# Minibinder design review: DUF2089 domain-containing protein

The target was a DUF2089 domain-containing protein.

Target sequence: MDWFITLEPEDQEFIKQLVMASGSLKQLAKIYAVSYPTVRLRLNKIIQKIGLHDQQGDDVFVTKVMQMVIDEKVSLAIAKELIQVYKEEKKKNA

Starting binder sequence: SSREEAIRRLLRSFARPLLAFYRAVSRSDEDRFPAALDGDVDGGEPARFFKREFARFKRRLERILQ

Predicted structure:
């Protein structure tokens, strides 16, 4: 089942507004007329929902490389390059 | 409508990877990365990269809307 369909309509709208605000939670707090901690909490809940669905179908390599970025073992620039090469190799084998 | 479905498809294709990346980068400091996106603190290269990706996605979404 598509993870986006399982999100409540209000969560789908929140993702759209987050994109339109270019990731600015301050701007989102103004749009929704709520406190910054409230917006942050809502974002964390949506991320948690996405994380549960991602466990069912996400590419393990991409997840591992991104975890290395978080752990500061790999720079973001290097991670982007590794993921790009990996995806190109998958296309050749398909 | 056809336009609304195009918007949902675009959001699906970009929002999920960007939110997953946002969560992954934010884990080491729960508030630092969101604050960097707001411009309150320096988030370094990851924050600047993510800002650019959101801007690209926003422009594509705006083209679908108008």
């Amino acid at each position: 089942m598509d993870w986006f369909i399982t999100l409540e309509p209000e969560d789908q709208e929140f993702i759209k507004q987050l994109v339109m605000a270019s990731g600015s939670l301050k701007q989102l707090a103004k749009i929704y007329a709520v406190s910054y901690p409230t917006v942050r909490l809502r974002l964390n809940k949506i991320i948690q929902k996405i994380g549960l669905h991602d466990q069912q179908g996400d590419d393990v390599f991409v997840t591992k490389v991104m975890q290395m970025v978080i752990d500061e073992k790999v720079s973001l620039a290097i991670a982007k390059e590794l993921i790009q090469v990996y995806k190109e190799e998958k296309k050749k084998n398909a | 409508s056809s336009r609304e479905e195009a918007i949902r498809r675009l959001l699906r294709s970009f929002a999920r990877p960007l939110l997953a990346f946002y969560r992954a980068v934010s884990r080491s400091d729960e508030d630092r990365f969101p604050a960097a996106l707001d411009g309150d603190v320096d988030g370094g290269e990851p924050a600047r990269f993510f800002k650019r990706e959101f801007a690209r996605f926003k422009r594509r979404l705006e083209r679908i809307l108008q």

All structures and binding effects here, however plausible, were computed rather than measured.

## Contacts across the three binder helices

The first variant combined the binder mutations p.Leu19His, p.Asp31Glu and p.Phe54Leu, and was predicted to bind better than the start. In helix 1, His19 stayed against target Ile50 and traded target Ile15 for Gly51. In helix 2, Glu31 preserved a salt bridge to target Arg40. In helix 3, the smaller Leu54 kept target Val19 and Ser22 but left Leu18 and Gly23. Binder Phe14, Leu18 and Leu37 gained hydrophobic contacts, perhaps reflecting a closer overall fit. All three mutations were carried forward, their separate effects unknown.

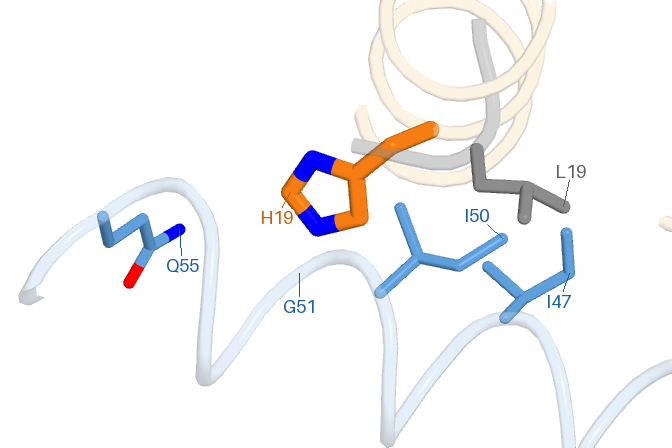
Binder p.Leu19His with the old binder laid onto the new pose, showing the old side chain in gray, the new in orange, and target Ile47, Ile50 and Gly51 in blue. Dashes in these pictures mark polar contacts in a single prediction; the text follows the consensus of the predictions, so the two can differ.

With p.Asp38Tyr and p.Leu61Tyr, the next variant ranked far worse than the best design so far and was dropped. Binder Asp38 had hydrogen-bonded to target Tyr36 and the Leu25 backbone, while binder Leu61 had rested on target Val19 and Met20. The variant could not be placed reliably, so crowding by either tyrosine was only a possible explanation.

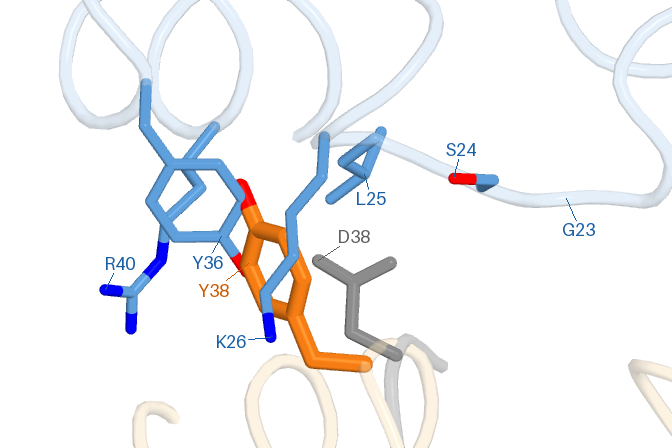
Binder p.Asp38Tyr, laid onto the earlier pose near target Leu25, Lys26 and Tyr36.

The pair p.Pro17Asp and p.Pro34Trp came out ahead in the prediction, and both were kept. Binder Pro17 had lacked a steady partner, whereas Asp17 formed a salt bridge with target Lys80. Binder Pro34 had touched only target Arg40, but Trp34 also covered target Leu18, Leu25 and Leu43. A broad indole ring plausibly suited that hydrophobic patch, though the salt bridge or the removal of prolines from helices could also have helped.

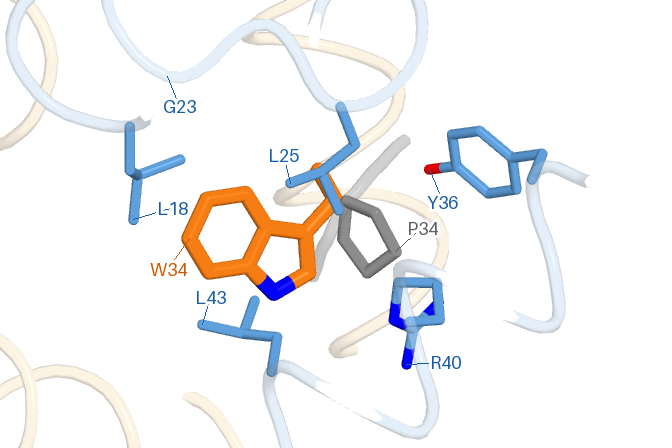
Binder p.Pro34Trp among target Leu18, Leu25, Arg40 and Leu43, with the old binder laid onto the new pose.

## Around target Val19 and Met20

Together, p.Phe14Glu, p.Asp38Glu and p.Lys58Gln were predicted to diminish binding greatly and were discarded. No dependable pose emerged. Binder Phe14 had lain against target Ile15, Leu18 and Val19, where a carboxylate would probably be costly to bury. Binder Asp38 had hydrogen-bonded to target Ser24 and the Lys26 backbone, and binder Lys58 to target Ser22 and the Met20 backbone, so polar contacts were also at stake.

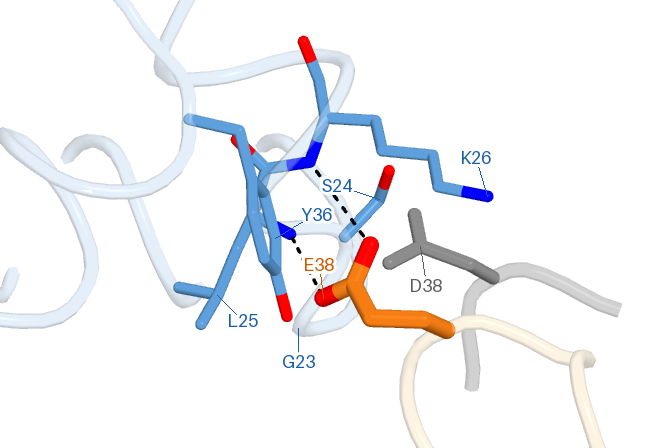
Binder p.Asp38Glu beside target Ser24, Leu25 and Lys26.

A variant carrying p.Arg27Ser and p.Leu61Phe was expected to be a weaker binder and was set aside. Binder position 27, in a loop, made no lasting target contact in either form. Phe61 kept target Val19 but lost Met20, which binder Glu62 also left. The rigid ring may have fitted this surface less well than leucine, although an indirect effect of the loop mutation remained possible.

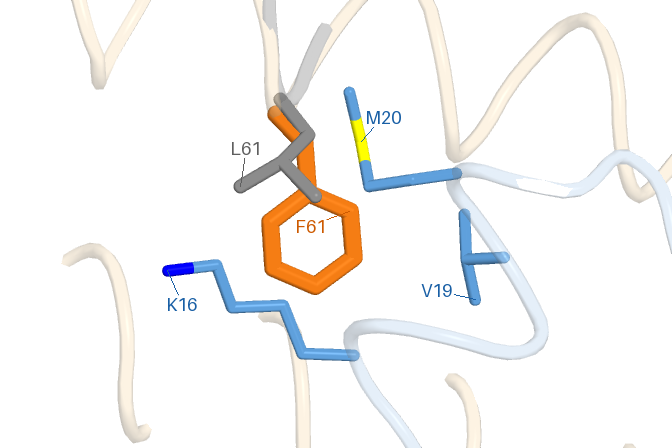
Binder p.Leu61Phe near target Lys16, Val19 and Met20.

## Around target Leu25 and Arg40

Introducing p.His19Leu and p.Trp34Glu left the design far behind in the prediction, and neither was retained. Binder Leu19 held target Ile47 and Ile50 but gave up Gly51 and Gly57. Binder Glu34 gained a salt bridge to target Arg40 while losing target Leu18 and Leu43. The charge pair apparently could not replace the lost packing, though the two mutations' shares were not separated.

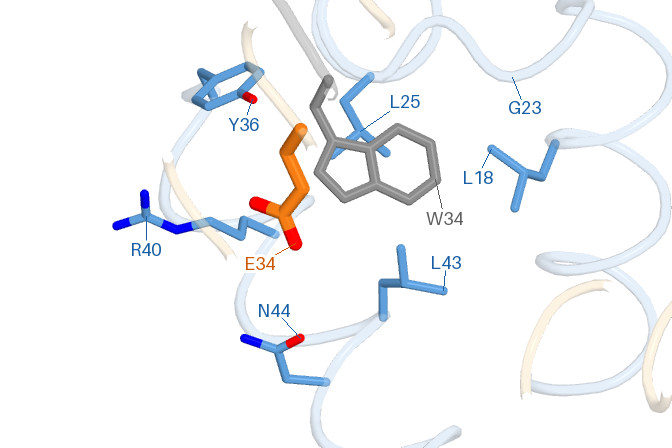
Binder p.Trp34Glu facing target Leu18, Leu25, Arg40 and Leu43.

After p.Ala20Met and p.Asp38Thr, the design ranked about the same, so the best design so far stood. Binder Met20 reached target Val62 as well as Met66. Binder Thr38 leaned on target Tyr36, without aspartate's hydrogen bonds to target Ser24 and the Lys26 backbone. Either those bonds mattered little or new packing offset their loss.

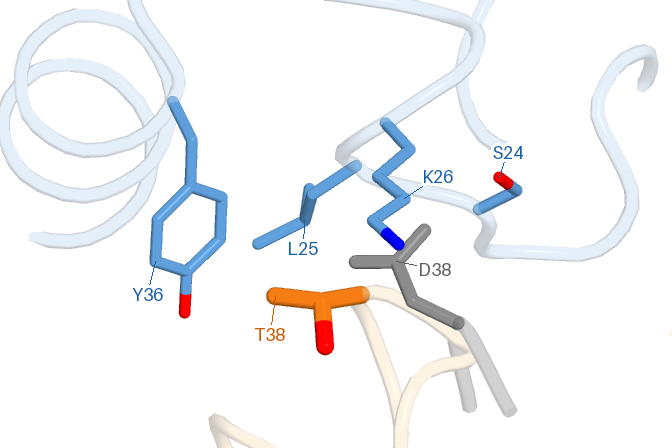
Binder p.Asp38Thr with target Ser24, Lys26 and Tyr36.

## Along target Phe4, Ile47 and Ile50

The combination of p.Ala15Trp and p.Lys58Leu was predicted to bind far worse and was rejected. Its placement on the target was uncertain. Binder Ala15 had sat against target Phe4 and Ile50, probably with too little room for tryptophan. Leucine at binder position 58 also lacked the amino group that had bonded to target Ser22 and the Met20 backbone.

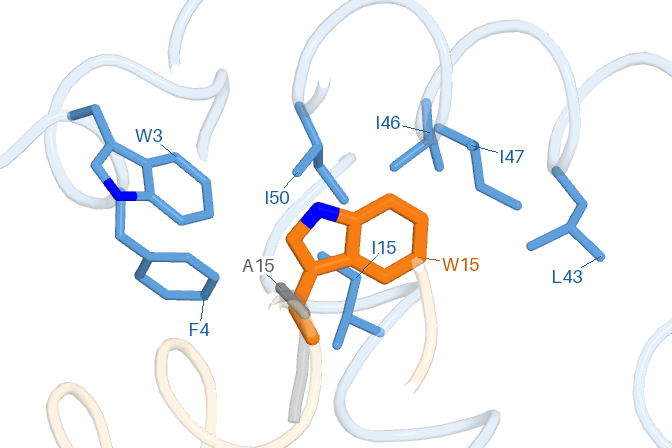
Binder p.Ala15Trp, laid onto the earlier pose near target Trp3, Phe4 and Ile50.

Predicted binding was essentially unchanged by p.Tyr22Leu and p.Asp38Glu, which were not adopted. Binder Leu22 still met target Ile47 but lost tyrosine's hydrogen bond to target Asn44. Binder Glu38 preserved aspartate's bonds and added one to the backbone of target Leu25. Its tolerance here suggested that p.Phe14Glu, p.Lys58Gln or both had driven the earlier drop.

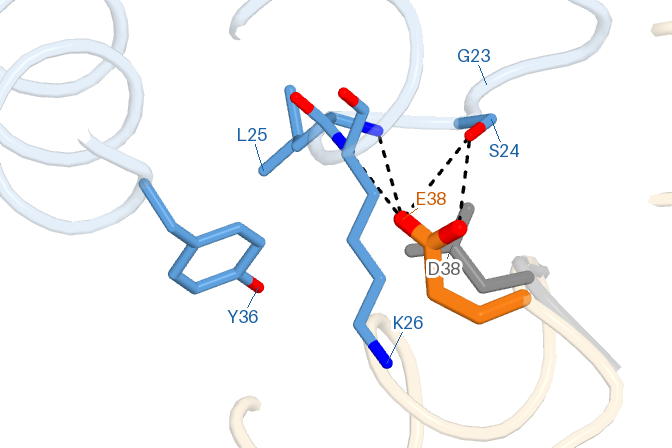
Binder p.Asp38Glu alongside target Ser24, Leu25, Lys26 and Tyr36.

The variant with p.Tyr22Trp and p.Glu53Arg ranked better and became the best design so far. Binder Trp22 stayed on target Ile47 without the bond to Asn44, and binder Arg53 lost glutamate's contact with target Leu76. Elsewhere, binder Arg8 picked up target Phe4 and Ile5, binder Phe33 reached target Ile47, and binder Asp17 lost its salt bridge. The mutated residues' own contacts did not explain the gain.

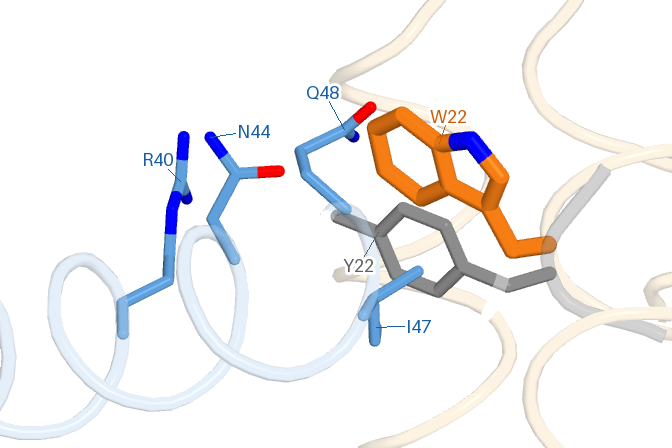
Binder p.Tyr22Trp beside target Asn44, Ile47 and Gln48.

Adding p.Arg12Glu and p.Glu62Ser was predicted to diminish binding, and both were left out. Binder Glu12 remained on target Trp3 and Phe4 and hydrogen-bonded to Trp3, but arginine's salt bridge to target Asp2 disappeared. Binder Ser62 only grazed target Met20, and salt bridges from binder Arg16 and Glu31 were also lost. Placing an acid near target Asp2 may have contributed.

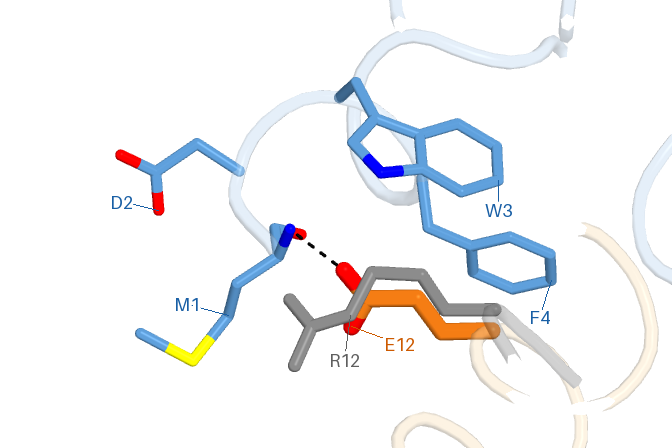
Binder p.Arg12Glu next to target Asp2, Trp3 and Phe4.

## From target Ile15 to Leu25

A stronger binder was expected from p.Leu37Phe with p.Glu62Asp, and both were carried forward. Binder Leu37 had touched only target Leu25, whereas Phe37 extended to target Leu18, Gly23 and Leu43 as well. The shorter Asp62 left target Met20, and binder Lys58 lost its hydrogen bonds while gaining target Val19. Fuller coverage of the leucine patch seemed the likeliest reason, although Phe37 was not tested alone.

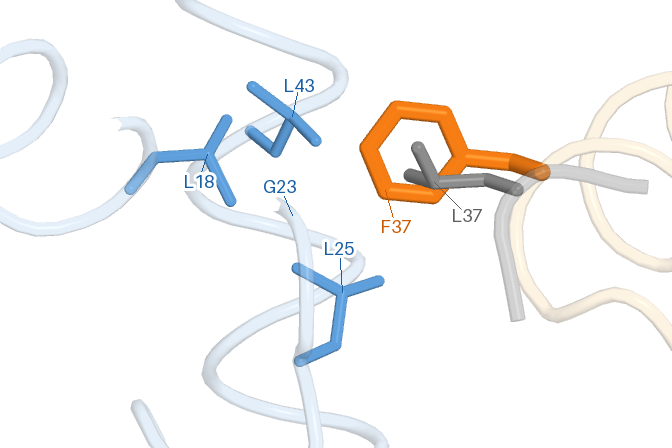
Binder p.Leu37Phe among target Leu18, Gly23, Leu25 and Leu43.

The mutations p.Leu11Glu and p.Lys58Gln came out far behind in the prediction and were abandoned. There was no trustworthy pose to inspect. Binder Leu11 had nestled against target Phe4, Ile15 and Lys16, a largely nonpolar setting that probably disfavored glutamate despite the lysine. Gln58 may also have disturbed packing against target Val19 and Met20.

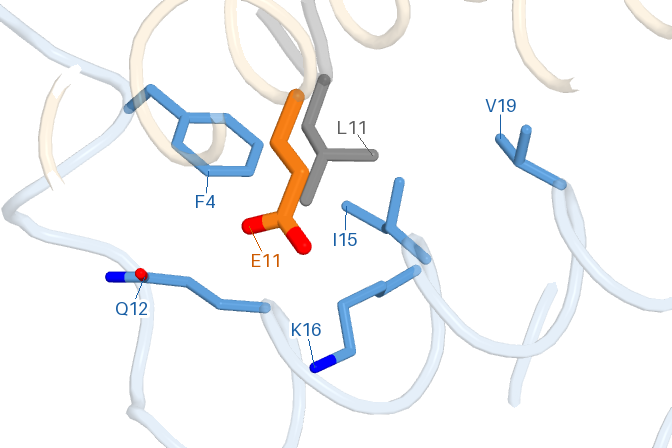
Binder p.Leu11Glu, laid onto the earlier pose near target Phe4, Ile15 and Lys16.

A variant combining p.Arg12Val, p.Lys58Met and p.Leu61Met ranked far worse and was not kept. Its binding geometry was unresolved. Valine could not reproduce binder Arg12's salt bridge to target Asp2, and it generally suits helices poorly. Both methionines replaced residues lying on target Val19 and Met20, so the loss could have arisen at either site.

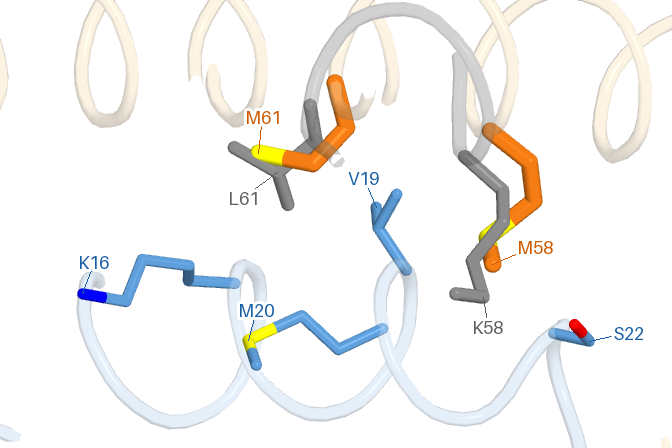
Binder p.Lys58Met and p.Leu61Met, laid onto the earlier pose near target Val19, Met20 and Ser22.

Much weaker binding was predicted for p.Phe37Arg with p.Asp38Val, and the pair was dropped. No convincing complex was modelled. Binder Arg37 would have brought charge to the target leucines that phenylalanine had covered, while Val38 could not supply the side-chain hydrogen bond that binder Asp38 now made to target Tyr36.

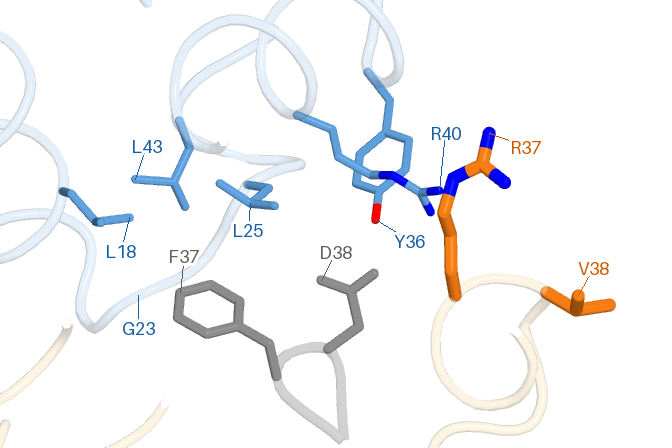
Binder p.Phe37Arg and p.Asp38Val, laid onto the earlier pose near target Leu18, Leu25, Tyr36 and Leu43.

## The faces of binder helices 1 and 2

With p.Arg8Lys and p.Phe33His, the design was expected to be a far weaker binder, and neither mutation was taken up. Binder Arg8 had rested on target Phe4 and Ile5, and binder Phe33 on target Ile47. Lysine kept the charge but lacked the flat guanidinium group, and histidine made the ring more polar. Without a reliable pose, either remained a possible cause.

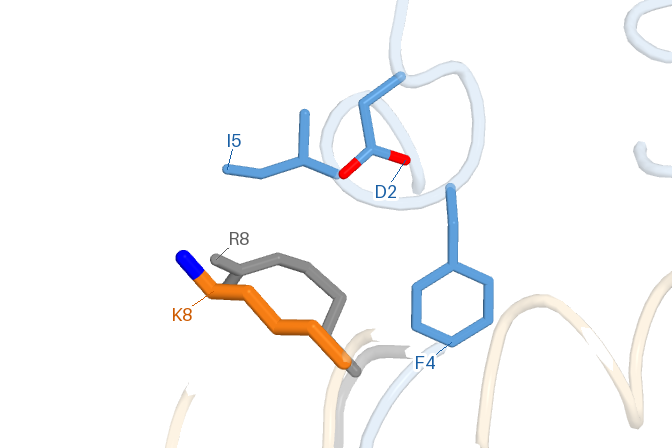
Binder p.Arg8Lys, laid onto the earlier pose near target Asp2, Phe4 and Ile5.

The pairing of p.Leu11Phe and p.Asp38Ala ranked far below the best design so far and was discarded. It gave no well-defined complex. Phenylalanine may have been too bulky for binder Leu11's place among target Phe4, Ile15 and Lys16, while alanine removed the group that had bonded to target Tyr36.

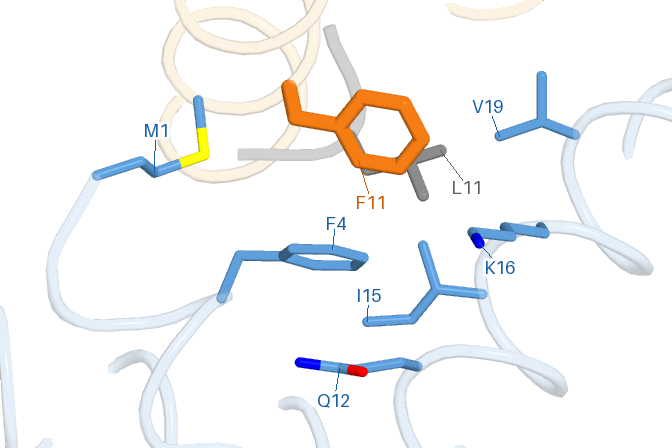
Binder p.Leu11Phe with target Phe4, Gln12, Ile15 and Lys16.

Applied to the updated design, p.His19Leu and p.Trp34Glu were again predicted to bind far worse and were not retained. This time the binder shifted. Leu19 moved from target Ile50 and Gly51 to Ile15, Leu43 and Ile47. Binder Glu34 left target Arg40, Leu43 and Asn44 and hydrogen-bonded to target Ser24, Tyr36 and the Leu25 and Lys26 backbone. Binder Leu11 and Phe14 both lost target Ile15, suggesting that the new polar bonds did not repay the disrupted packing.

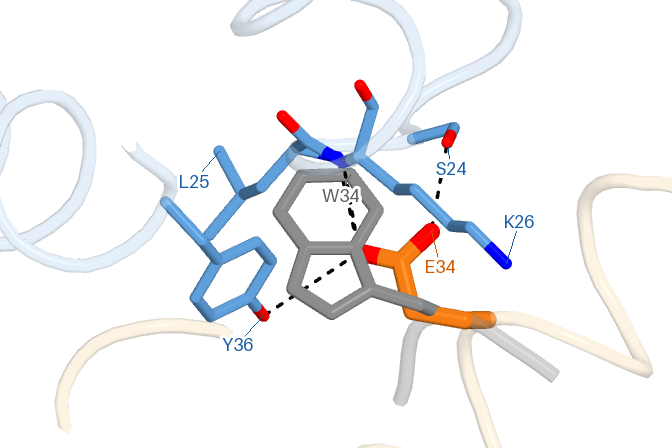
Binder p.Trp34Glu near target Ser24, Leu25, Lys26 and Tyr36, with the old binder laid onto the new pose.

## The whole interface

The best design overall ranked far better than the start and carried p.Pro17Asp, p.Leu19His, p.Tyr22Trp, p.Asp31Glu, p.Pro34Trp, p.Leu37Phe, p.Glu53Arg, p.Phe54Leu and p.Glu62Asp.

Final binder sequence: SSREEAIRRLLRSFARDLHAFWRAVSRSDEERFWAAFDGDVDGGEPARFFKRRLARFKRRLDRILQ

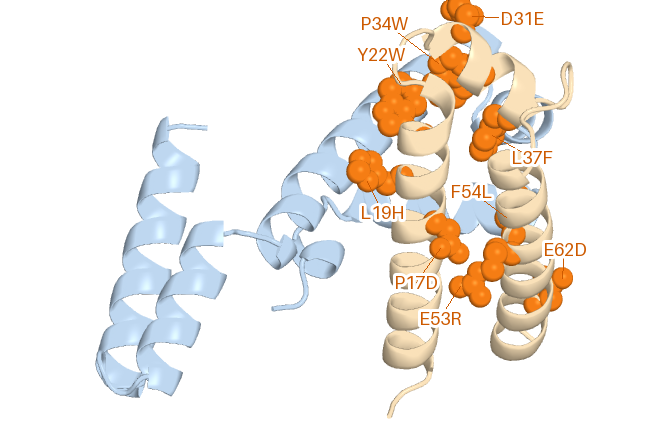
The final complex, with the target in pale blue, the binder in pale orange and side chains that differ from the start as orange spheres.

The predictions favored broad hydrophobic coverage, though every preference was inferred from grouped mutations. Aromatic binder residues at 34 and 37 covered target Leu25 and Leu43, while binder Leu18, Trp22 and Phe33 gathered around target Ile47. On helix 1, the favored design had Leu11 and Phe14 against target Ile15, a small Ala15 against target Phe4, and His19 beside target Ile50 and Gly51. On helix 3, Leu54, Lys58, Leu61 and Leu65 covered the patch formed by target Val19 and Met20.

The favored design also kept binder Arg8 on target Phe4, binder Arg12 paired with target Asp2, and binder Glu31 paired with target Arg40. Binder Asp38 had variable partners, and glutamate or threonine appeared tolerable there. The predictions disfavored variants that put charge at binder positions 11, 14, 34 or 37, placed large rings at 11, 15 or 61, or replaced Arg12 or Lys58.